Interviewer: What is the starting design, and how does it sit on its target? Here are both chains.

The target, a ChrR-like cupin domain-containing protein from Bacteroidales: MADYIDLFDDSNWQMAPEYTSQARKKVLHDEGGLKIILLKLHAGFNLAPHSHLMSEQHVILKGEYEGEGQVFPEGSYRSFKAHQKHGPFKSKDGALILVIWGT

The starting design, a 90-residue minibinder: GEEEEEEEEQYLSRKVINILEQVLLQNVQDPEKRRVIRQIFNEIRRRQLKINIRRGVRLFLALLRLPASELRAEFRRFLREIEEEAEEQQ

Backbone model:
């Protein structure tokens, strides 16, 4: 894995099929049962309800998103249990989110 | 200084800084490492450091991955970068 600077470089965003459509990701950490990504939501992001096998946490670093009809601005923290359905998610102007699984 | 905010990301809010500490502590069990992490974040808040998102995520990952014995040196390096920017402002 490259150093932290390379991982944060804008040129290295990957497709994020689990979030479909208008999202990109960078994997920041994935070992010891803990996975952390940086998730960039593009303007107009819209994702139907979804669930995961593991718990999931969101820290909104920049921008905001609507989840289940409520707006979560920068500085919001959300926690979802394993298999908990979450969404639909929308982000009119985009957002940058730290996403954590396995805690 | 050499760099302008016009090219860089926004600074982390106090809410995000507090949350990053909480997330770190949820994932660190070693009591000594936890103590040092708390001290580092207390200093960040006490000094009212302006931390851009890139720098904040880098620090978060370093604190998560490094052993307790290396955290203070990493934070000192982080502080030097902040201080160098402030000195260039003068």
């Amino acid at each position: 894995m490259a150093d932290y600077i390379d991982l944060f470089d804008d040129s290295n965003w990957q497709m994020a099929p689990e979030y479909t459509s208008q999202a990109r990701k960078k994997v920041l950490h994935d070992e010891g049962g803990l996975k952390i990504i940086l998730l960039k939501l593009h303007a107009g992001f819209n994702l139907a309800p979804h669930s995961h096998l593991m718990s999931e946490q969101h820290v909104i670093l920049k921008g905001e998103y609507e989840g289940e009809g409520q707006v979560f601005p920068e500085g919001s923290y959300r926690s979802f249990k394993a298999h908990q359905k979450h969404g639909p998610f929308k982000s009119k102007d985009g957002a940058l989110i730290l996403v954590i699984w396995g805690t | 200084g050499e760099e302008e905010e016009e090219e860089e990301e926004q600074y982390l809010s106090r809410k995000v800084i507090n949350i990053l500490e909480q997330v770190l502590l949820q994932n660190v069990q070693d009591p000594e490492k936890r103590r040092v992490i708390r001290q580092i974040f207390n200093e960040i808040r006490r000094r009212q450091l302006k931390i851009n998102i890139r720098r904040g995520v880098r620090l978060f990952l370093a604190l998560l991955r490094l052993p307790a014995s290396e955290l203070r040196a990493e934070f000192r390096r982080f502080l030097r970068e902040i201080e160098e920017e402030a000195e260039e402002q003068q």

Designer: Every structure and binding effect here is computed, not measured. Two binder helices make the main contacts. On helix 2, Ile19, Val23 and Asn27 lie against the target's Val59, Tyr77, Ile100 and Leu34. Helix 4, from Ile53 to Leu64, covers a largely hydrophobic surface including the target's Tyr4, Phe8, Leu28, Leu61 and Leu98.

Interviewer: The first round is L12R/V16Y/R58W. What do those residues touch?

Designer: Binder Leu12 grazes target Leu61, Val16 skims the target's Val59 to Leu61, Glu74 and Gly75, and Arg58 rests on target Tyr4. The set is computed to be strongly unfavorable, leaving no reliable pose. Tyrosine may be too bulky at 16, but any of the three could be responsible.

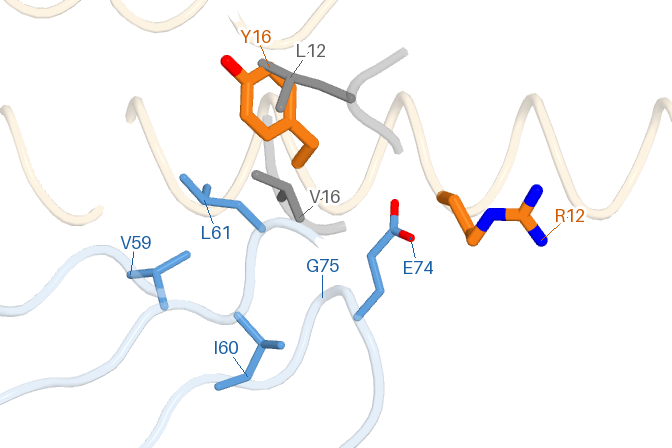
V16Y and L12R, laid onto the earlier pose near target Val59, Leu61 and Glu74, with old side chains gray, new ones orange and target residues blue. In every panel, a dashed line is a polar contact in that particular model; a bond that most other predictions lack is treated as absent in the text.

Interviewer: What about Q10E/R54K/L64V?

Designer: Binder Gln10 brushes target Lys62 and Glu74, Arg54 lies on target Phe8, and Leu64 meets target His29 and Leu34. This is computed to be neutral, so the start remains the running best. Glu10 settles against target Lys62 and Lys54 against target Leu7, while the shorter Val64 loosens its contact. Small gains and losses may cancel.

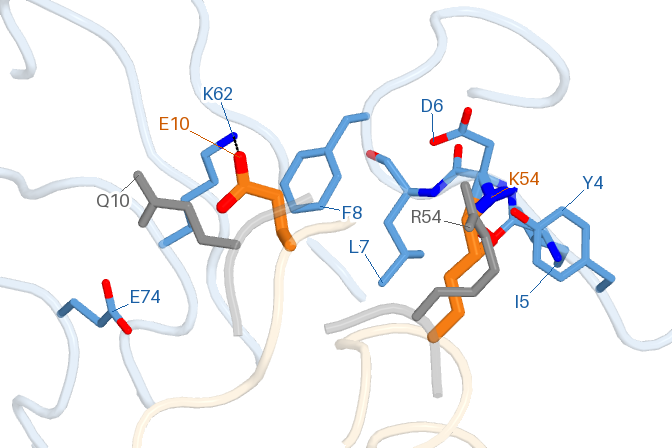
R54K and Q10E, with target Leu7, Phe8, Lys62 and Glu74.

Interviewer: And K15E/L61V?

Designer: Binder Lys15 just reaches target Gly75, and the binder's Leu61 sits on target Leu28. The pair is computed to be unfavorable. Both contacts persist, so they explain little. The charge reversal near target Glu74 could matter, as could the smaller side chain at 61.

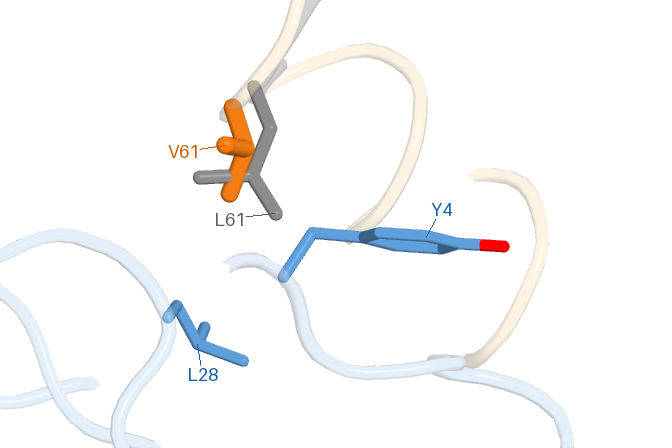
L61V, with target Tyr4 and Leu28.

Interviewer: How does E9H/V57L/A62G fare?

Designer: Binder Glu9 has no lasting contact, Val57 touches target Phe8, and Ala62 grazes target Tyr4. The computed effect is neutral, and nothing is kept. Leu57 reaches the target's Leu7, Leu38, Leu61 and Leu98, while His9 and Gly62 make no stable contact. There seems to be room for leucine, though glycine's poor helix propensity may offset any gain.

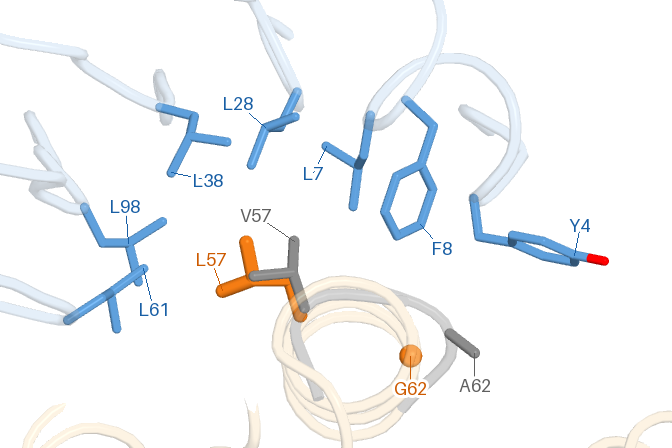
V57L and A62G, with target Tyr4, Leu7, Phe8, Leu38, Leu61 and Leu98.

Interviewer: What happens with Q10E/F41Y/R65N?

Designer: Binder Gln10 lightly meets target Lys62 and Glu74, Phe41 makes no regular target contact, and Arg65 brushes target Tyr4 and His29. Together they are computed to be unfavorable. Glu10 again leans on target Lys62, and Asn65 keeps only a faint touch on target His29. Since Q10E appeared in a neutral round, suspicion falls on the shortened residue 65 or on Tyr41.

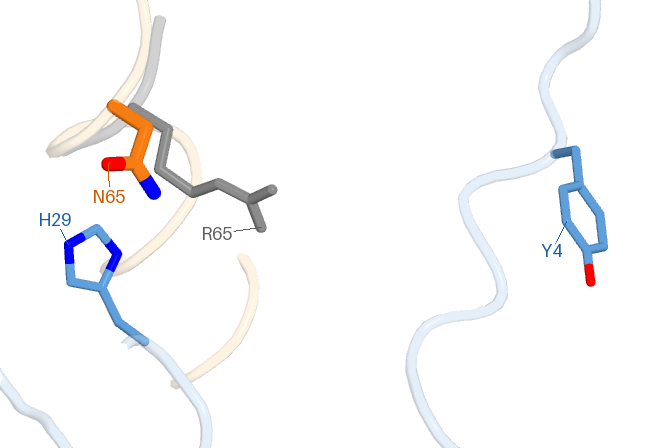
R65N, with target Tyr4 and His29.

Interviewer: Take V16A/V36I/I53V.

Designer: Binder Val16 skims the target around Leu61 and Glu74, Val36 lacks a stable target contact, and Ile53 nestles against target Leu61, Lys62 and Leu96. These replacements are computed to be highly unfavorable, and no dependable pose emerges. Trimming two side chains beside target Leu61 plausibly leaves that hydrophobic patch poorly filled.

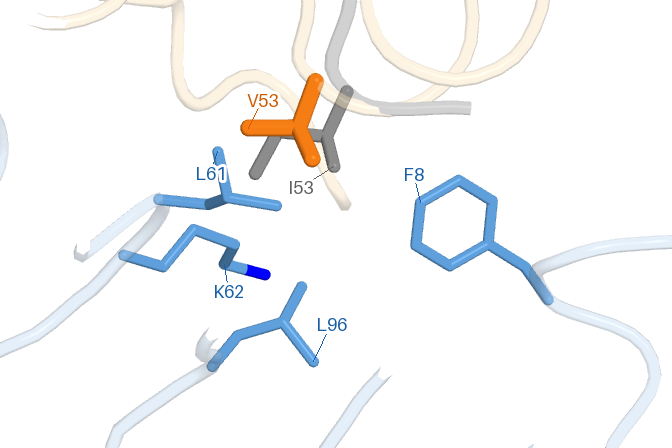
I53V, with target Phe8, Leu61, Lys62 and Leu96.

Interviewer: And S13N/I53V/V57S?

Designer: Binder Ser13 grazes target Glu74 and Gly75, Ile53 covers target Leu61, Lys62 and Leu96, and Val57 meets target Phe8. This set is computed to be strongly unfavorable too, with no trustworthy pose. I53V recurs, suggesting isoleucine's extra carbon matters, although it is never tested alone. Serine at 57 would also put a hydroxyl in greasy surroundings.

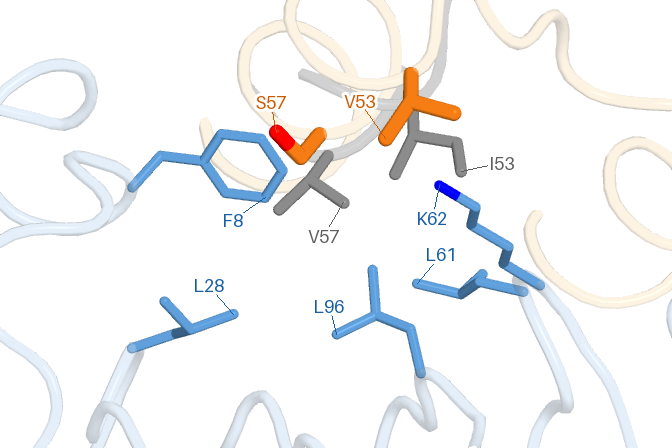
I53V and V57S, laid onto the earlier pose near target Phe8, Leu61 and Leu96.

Interviewer: Where does L61E/L64Q/R65K fall?

Designer: On helix 4, where Leu61 contacts target Leu28, Leu64 contacts target His29 and Leu34, and Arg65 brushes target Tyr4 and His29. The result is computed to be unfavorable. Glu61 hardly reaches target Leu28, Gln64 retains only target Leu34, and Lys65 makes glancing contacts. Polar side chains probably cover these target leucines poorly.

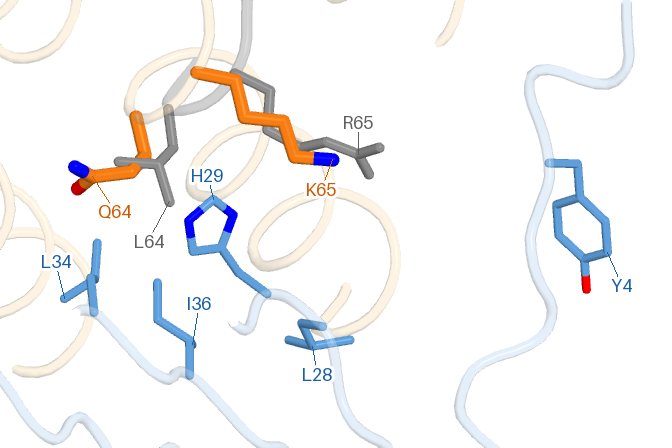
R65K and L64Q, with target Tyr4, Leu28, His29, Leu34 and Ile36.

Interviewer: What about Y11I/R58N?

Designer: Binder Tyr11 grazes target Glu74, and Arg58 lies on target Tyr4. The pair is computed to be favorable and becomes the running best. Asn58 hydrogen bonds to target Tyr4 and also contacts target Leu7, while Ile11 still only grazes. Binder Glu7 and Glu8 now rest on target Lys62 and Phe8, though Glu4 nears the like-charged target Asp10. A compact polar residue may suit position 58, but Ile11 could share the credit.

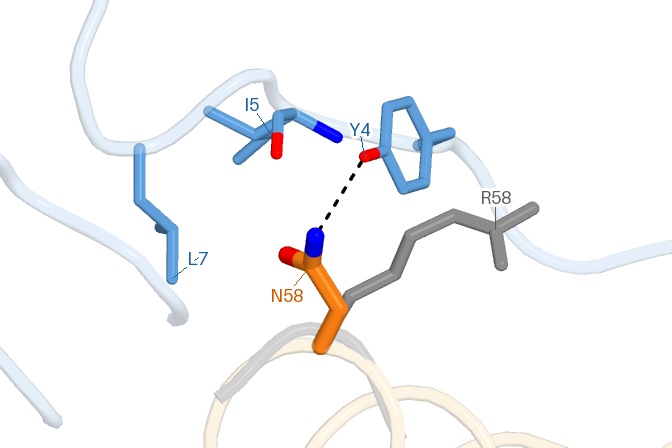
R58N, with target Tyr4, Ile5 and Leu7.

Interviewer: From there, what does E7D/V23M/N58L do?

Designer: Binder Glu7 forms a salt bridge with target Lys40 and touches target Lys62, Val23 meets target Tyr77, and Asn58 bonds to target Tyr4. The combination is computed to be unfavorable. Asp7 pairs with both lysines, and Met23 spreads from target Gln57 to Ile100, but Leu58 cannot make asparagine's side-chain hydrogen bond. Binder Gln26 also loses its bond to target Gln57. Those losses may outweigh the added contact.

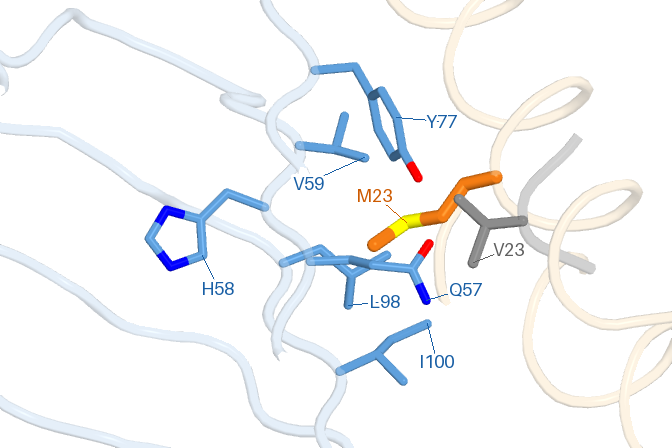
V23M, with target Gln57, Val59, Tyr77, Leu98 and Ile100.

Interviewer: And K15E/Q26S/R65N?

Designer: In the running best, Lys15 rests on target Gly75, Gln26 hydrogen bonds to target Gln57, and Arg65 bonds to the backbone of target Leu28. This round is computed to be unfavorable. All three positions drop to faint contacts. Serine and asparagine are probably too short to make those bonds.

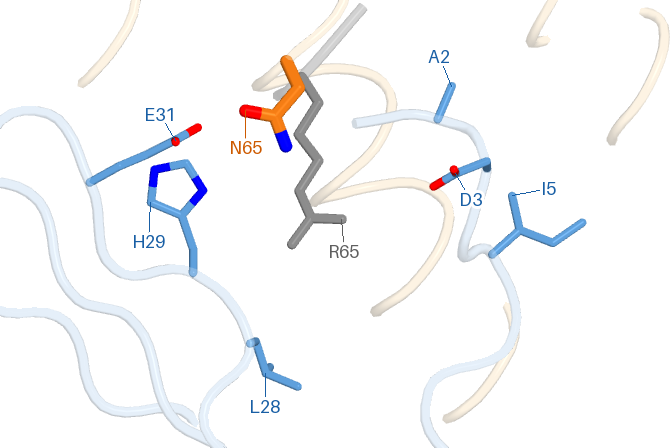
R65N, with target Leu28, His29 and Glu31.

Interviewer: How about Q22N/R54K/E74D?

Designer: Binder Gln22 brushes target Tyr77, Arg54 lies on target Phe8, and the binder's Glu74 has no lasting contact. The net change is computed to be neutral, so it is set aside. Lys54 gains a hydrogen bond to target Tyr4 and a salt bridge with target Asp6, while Asn22 loses contact and Asn58 leaves target Leu7. Lysine appears an adequate substitute at 54.

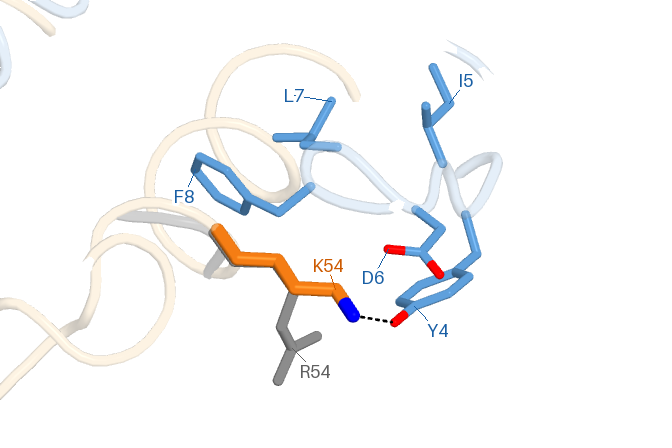
R54K, with target Tyr4, Asp6 and Phe8.

Interviewer: What of E7F/E8L/Q10S?

Designer: Binder Glu7 pairs with target Lys40, Glu8 lies against target Phe8, and Glu7 and Gln10 both touch target Lys62. These are computed to be favorable, and all are carried forward. Phe7 fits against the target's Lys40, Lys62, Ala95 and Leu96, Leu8 lightly touches a hydrophobic cluster around target Trp13, and Ser10 stays on target Lys62. Binder Glu3 takes over the salt bridge. Lysine stems are nonpolar, so helix 1 probably gains hydrophobic burial while preserving the charge pairing.

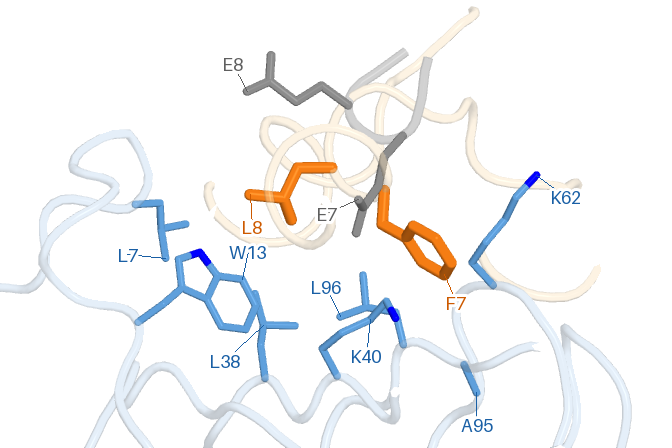
E7F and E8L, with target Trp13, Lys40, Lys62, Ala95 and Leu96.

Interviewer: Then E5R/F7M/I11P?

Designer: Binder Glu5 sits near the like-charged target Asp10, but bonds to target Trp13 and Lys26. Phe7 lies between target Lys40 and Lys62, and Ile11 has no stable contact. Computed to be neutral, this set is not adopted. Arg5 forms a salt bridge with target Asp10, and Met7 keeps phenylalanine's partners. Hydrogen bonds from binder Glu4 to target His42 and from Ser13 to target Glu74 disappear, perhaps cancelling the gain.

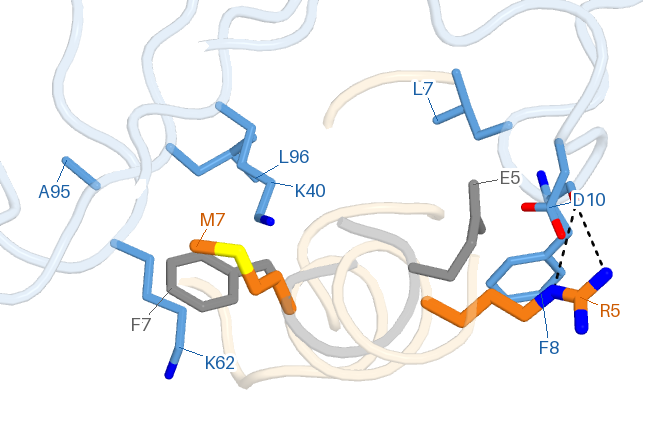
F7M and E5R, with target Phe8, Asp10, Lys40, Lys62 and Leu96.

Interviewer: And E5R/I19V/Q22M?

Designer: Binder Glu5 is beside target Asp10, Ile19 covers target Val59 and Tyr77, and Gln22 makes no regular contact. The trio is computed to be favorable, giving a new running best. Arg5 rests on target Phe8, this time without the salt bridge, Val19 keeps both partners, and Met22 reaches target Tyr77. Sulfur against an aromatic ring and relief of charge repulsion may both help, though neither is isolated.

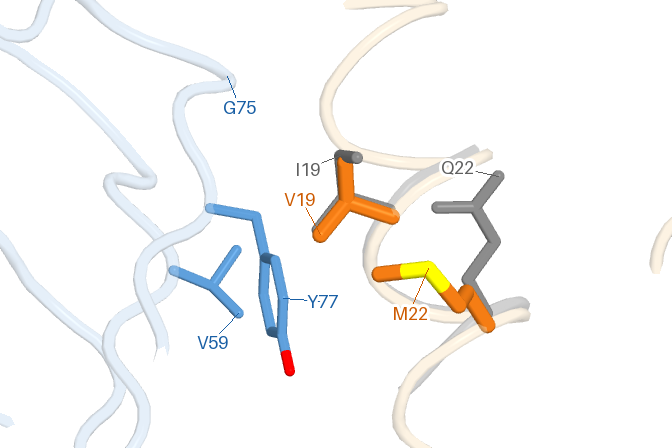
I19V and Q22M, with target Val59, Gly75 and Tyr77.

Interviewer: What follows from S10M/V23L/L66V?

Designer: Binder Ser10 touches target Lys62, Val23 meets target Tyr77, and Leu66 grazes target Ala2. The outcome is computed to be unfavorable. Met10 keeps its partner and Val66 moves closer to its own, but Leu23 trades target Tyr77 for Ile100, and binder Phe7 loses target Gly94. As with methionine earlier, a larger residue at 23 may disturb how helix 2 sits.

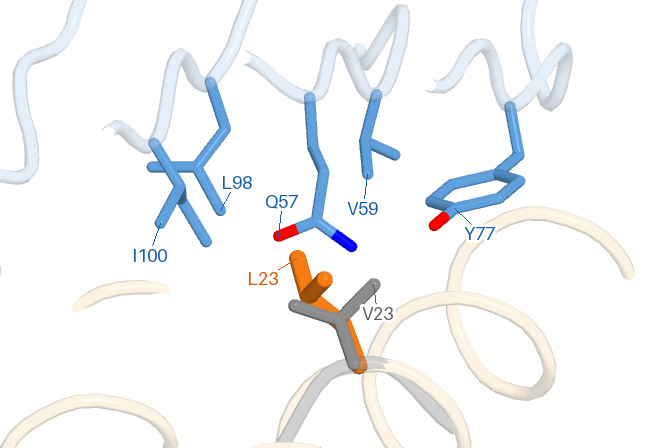
V23L, with target Val59, Tyr77 and Ile100.

Interviewer: Consider E4L/L61F/R65S.

Designer: Binder Glu4 lies on target Trp13 and Lys40 and pairs with target Arg24. Binder Leu61 covers target Leu28, and Arg65 hydrogen bonds to that residue's backbone and to target His29. The three are computed to be unfavorable. Leu4 keeps the packing without the salt bridge, Phe61 shifts to target Ile5 and His29, and Ser65 loses contact. The missing polar anchors are a likely cost.

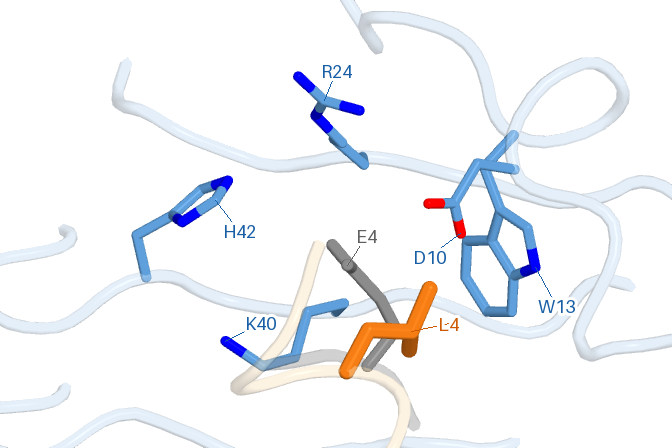
E4L, with target Trp13, Arg24 and Lys40.

Interviewer: And S10A/R54Y/E70D?

Designer: Binder Ser10 touches target Lys62, Arg54 bonds to target Tyr4 and lies on target Leu7 and Phe8, and Glu70 brushes target Met1. This is computed to be neutral, and the running best stands. Ala10 and Tyr54 preserve the packing, although Tyr54 lacks the hydrogen bond and Asp70 loses contact. Covering the target's Leu7 and Phe8 may matter more than charge at 54.

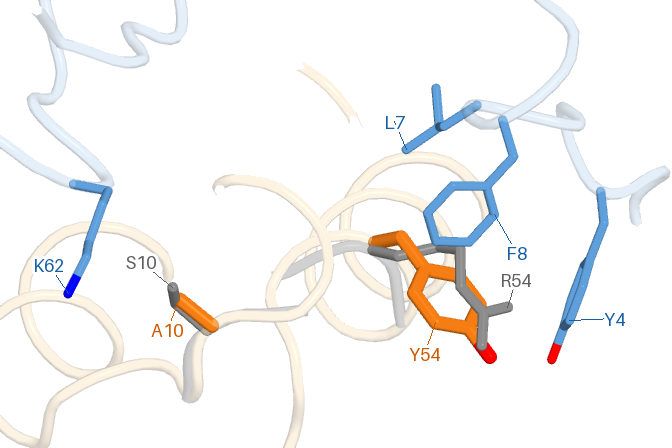
R54Y and S10A, with target Tyr4, Leu7, Phe8 and Lys62.

Interviewer: Which design comes out best overall?

Designer: The one carrying E5R/E7F/E8L/Q10S/Y11I/I19V/Q22M/R58N. It is computed to be far more favorable than the start, with a confidently predicted interface.

Its sequence: GEEEREFLESILSRKVINVLEMVLLQNVQDPEKRRVIRQIFNEIRRRQLKINIRRGVNLFLALLRLPASELRAEFRRFLREIEEEAEEQQ

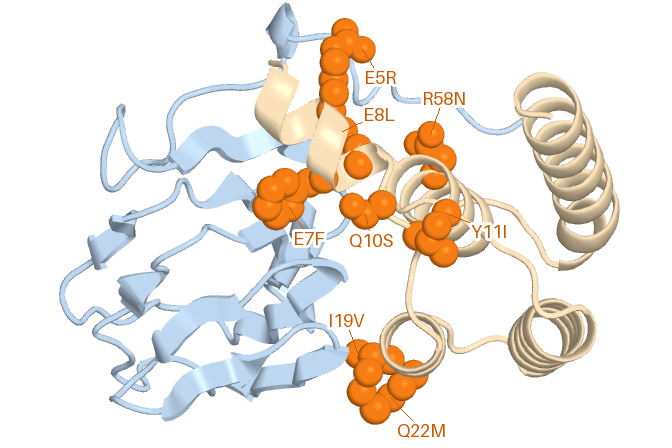
The whole final complex, with the target pale blue, the binder pale orange and side chains that differ from the start as orange spheres.

Interviewer: So what does this target want from a binder?

Designer: The predictions favor a hydrophobic center with polar anchors around it, though grouped replacements leave each position's role an inference. On helix 4, they favor Ile53 against target Leu61 and Leu96, valine or leucine at 57, Phe60 on target Leu98, and Leu61 on target Leu28. On helix 2, they favor compact valines at 16, 19 and 23, with Met22 on target Tyr77. Helix 1 does well with hydrophobic residues at 7 and 8, lying against the target's lysine stems and Phe8.

Around the rim, the favored design pairs Glu3 and Glu4 with target Lys40 and Arg24, bonds Gln26 to target Gln57, and uses Arg65 to reach target Leu28 and His29. It also has arginine at 5 and asparagine at 58, while positions 10 and 54 appear tolerant. The predictions argue against shrinking 53, resizing 16, enlarging 23, making 57 or 61 polar, putting an acid at 15, and replacing the arginine at 65.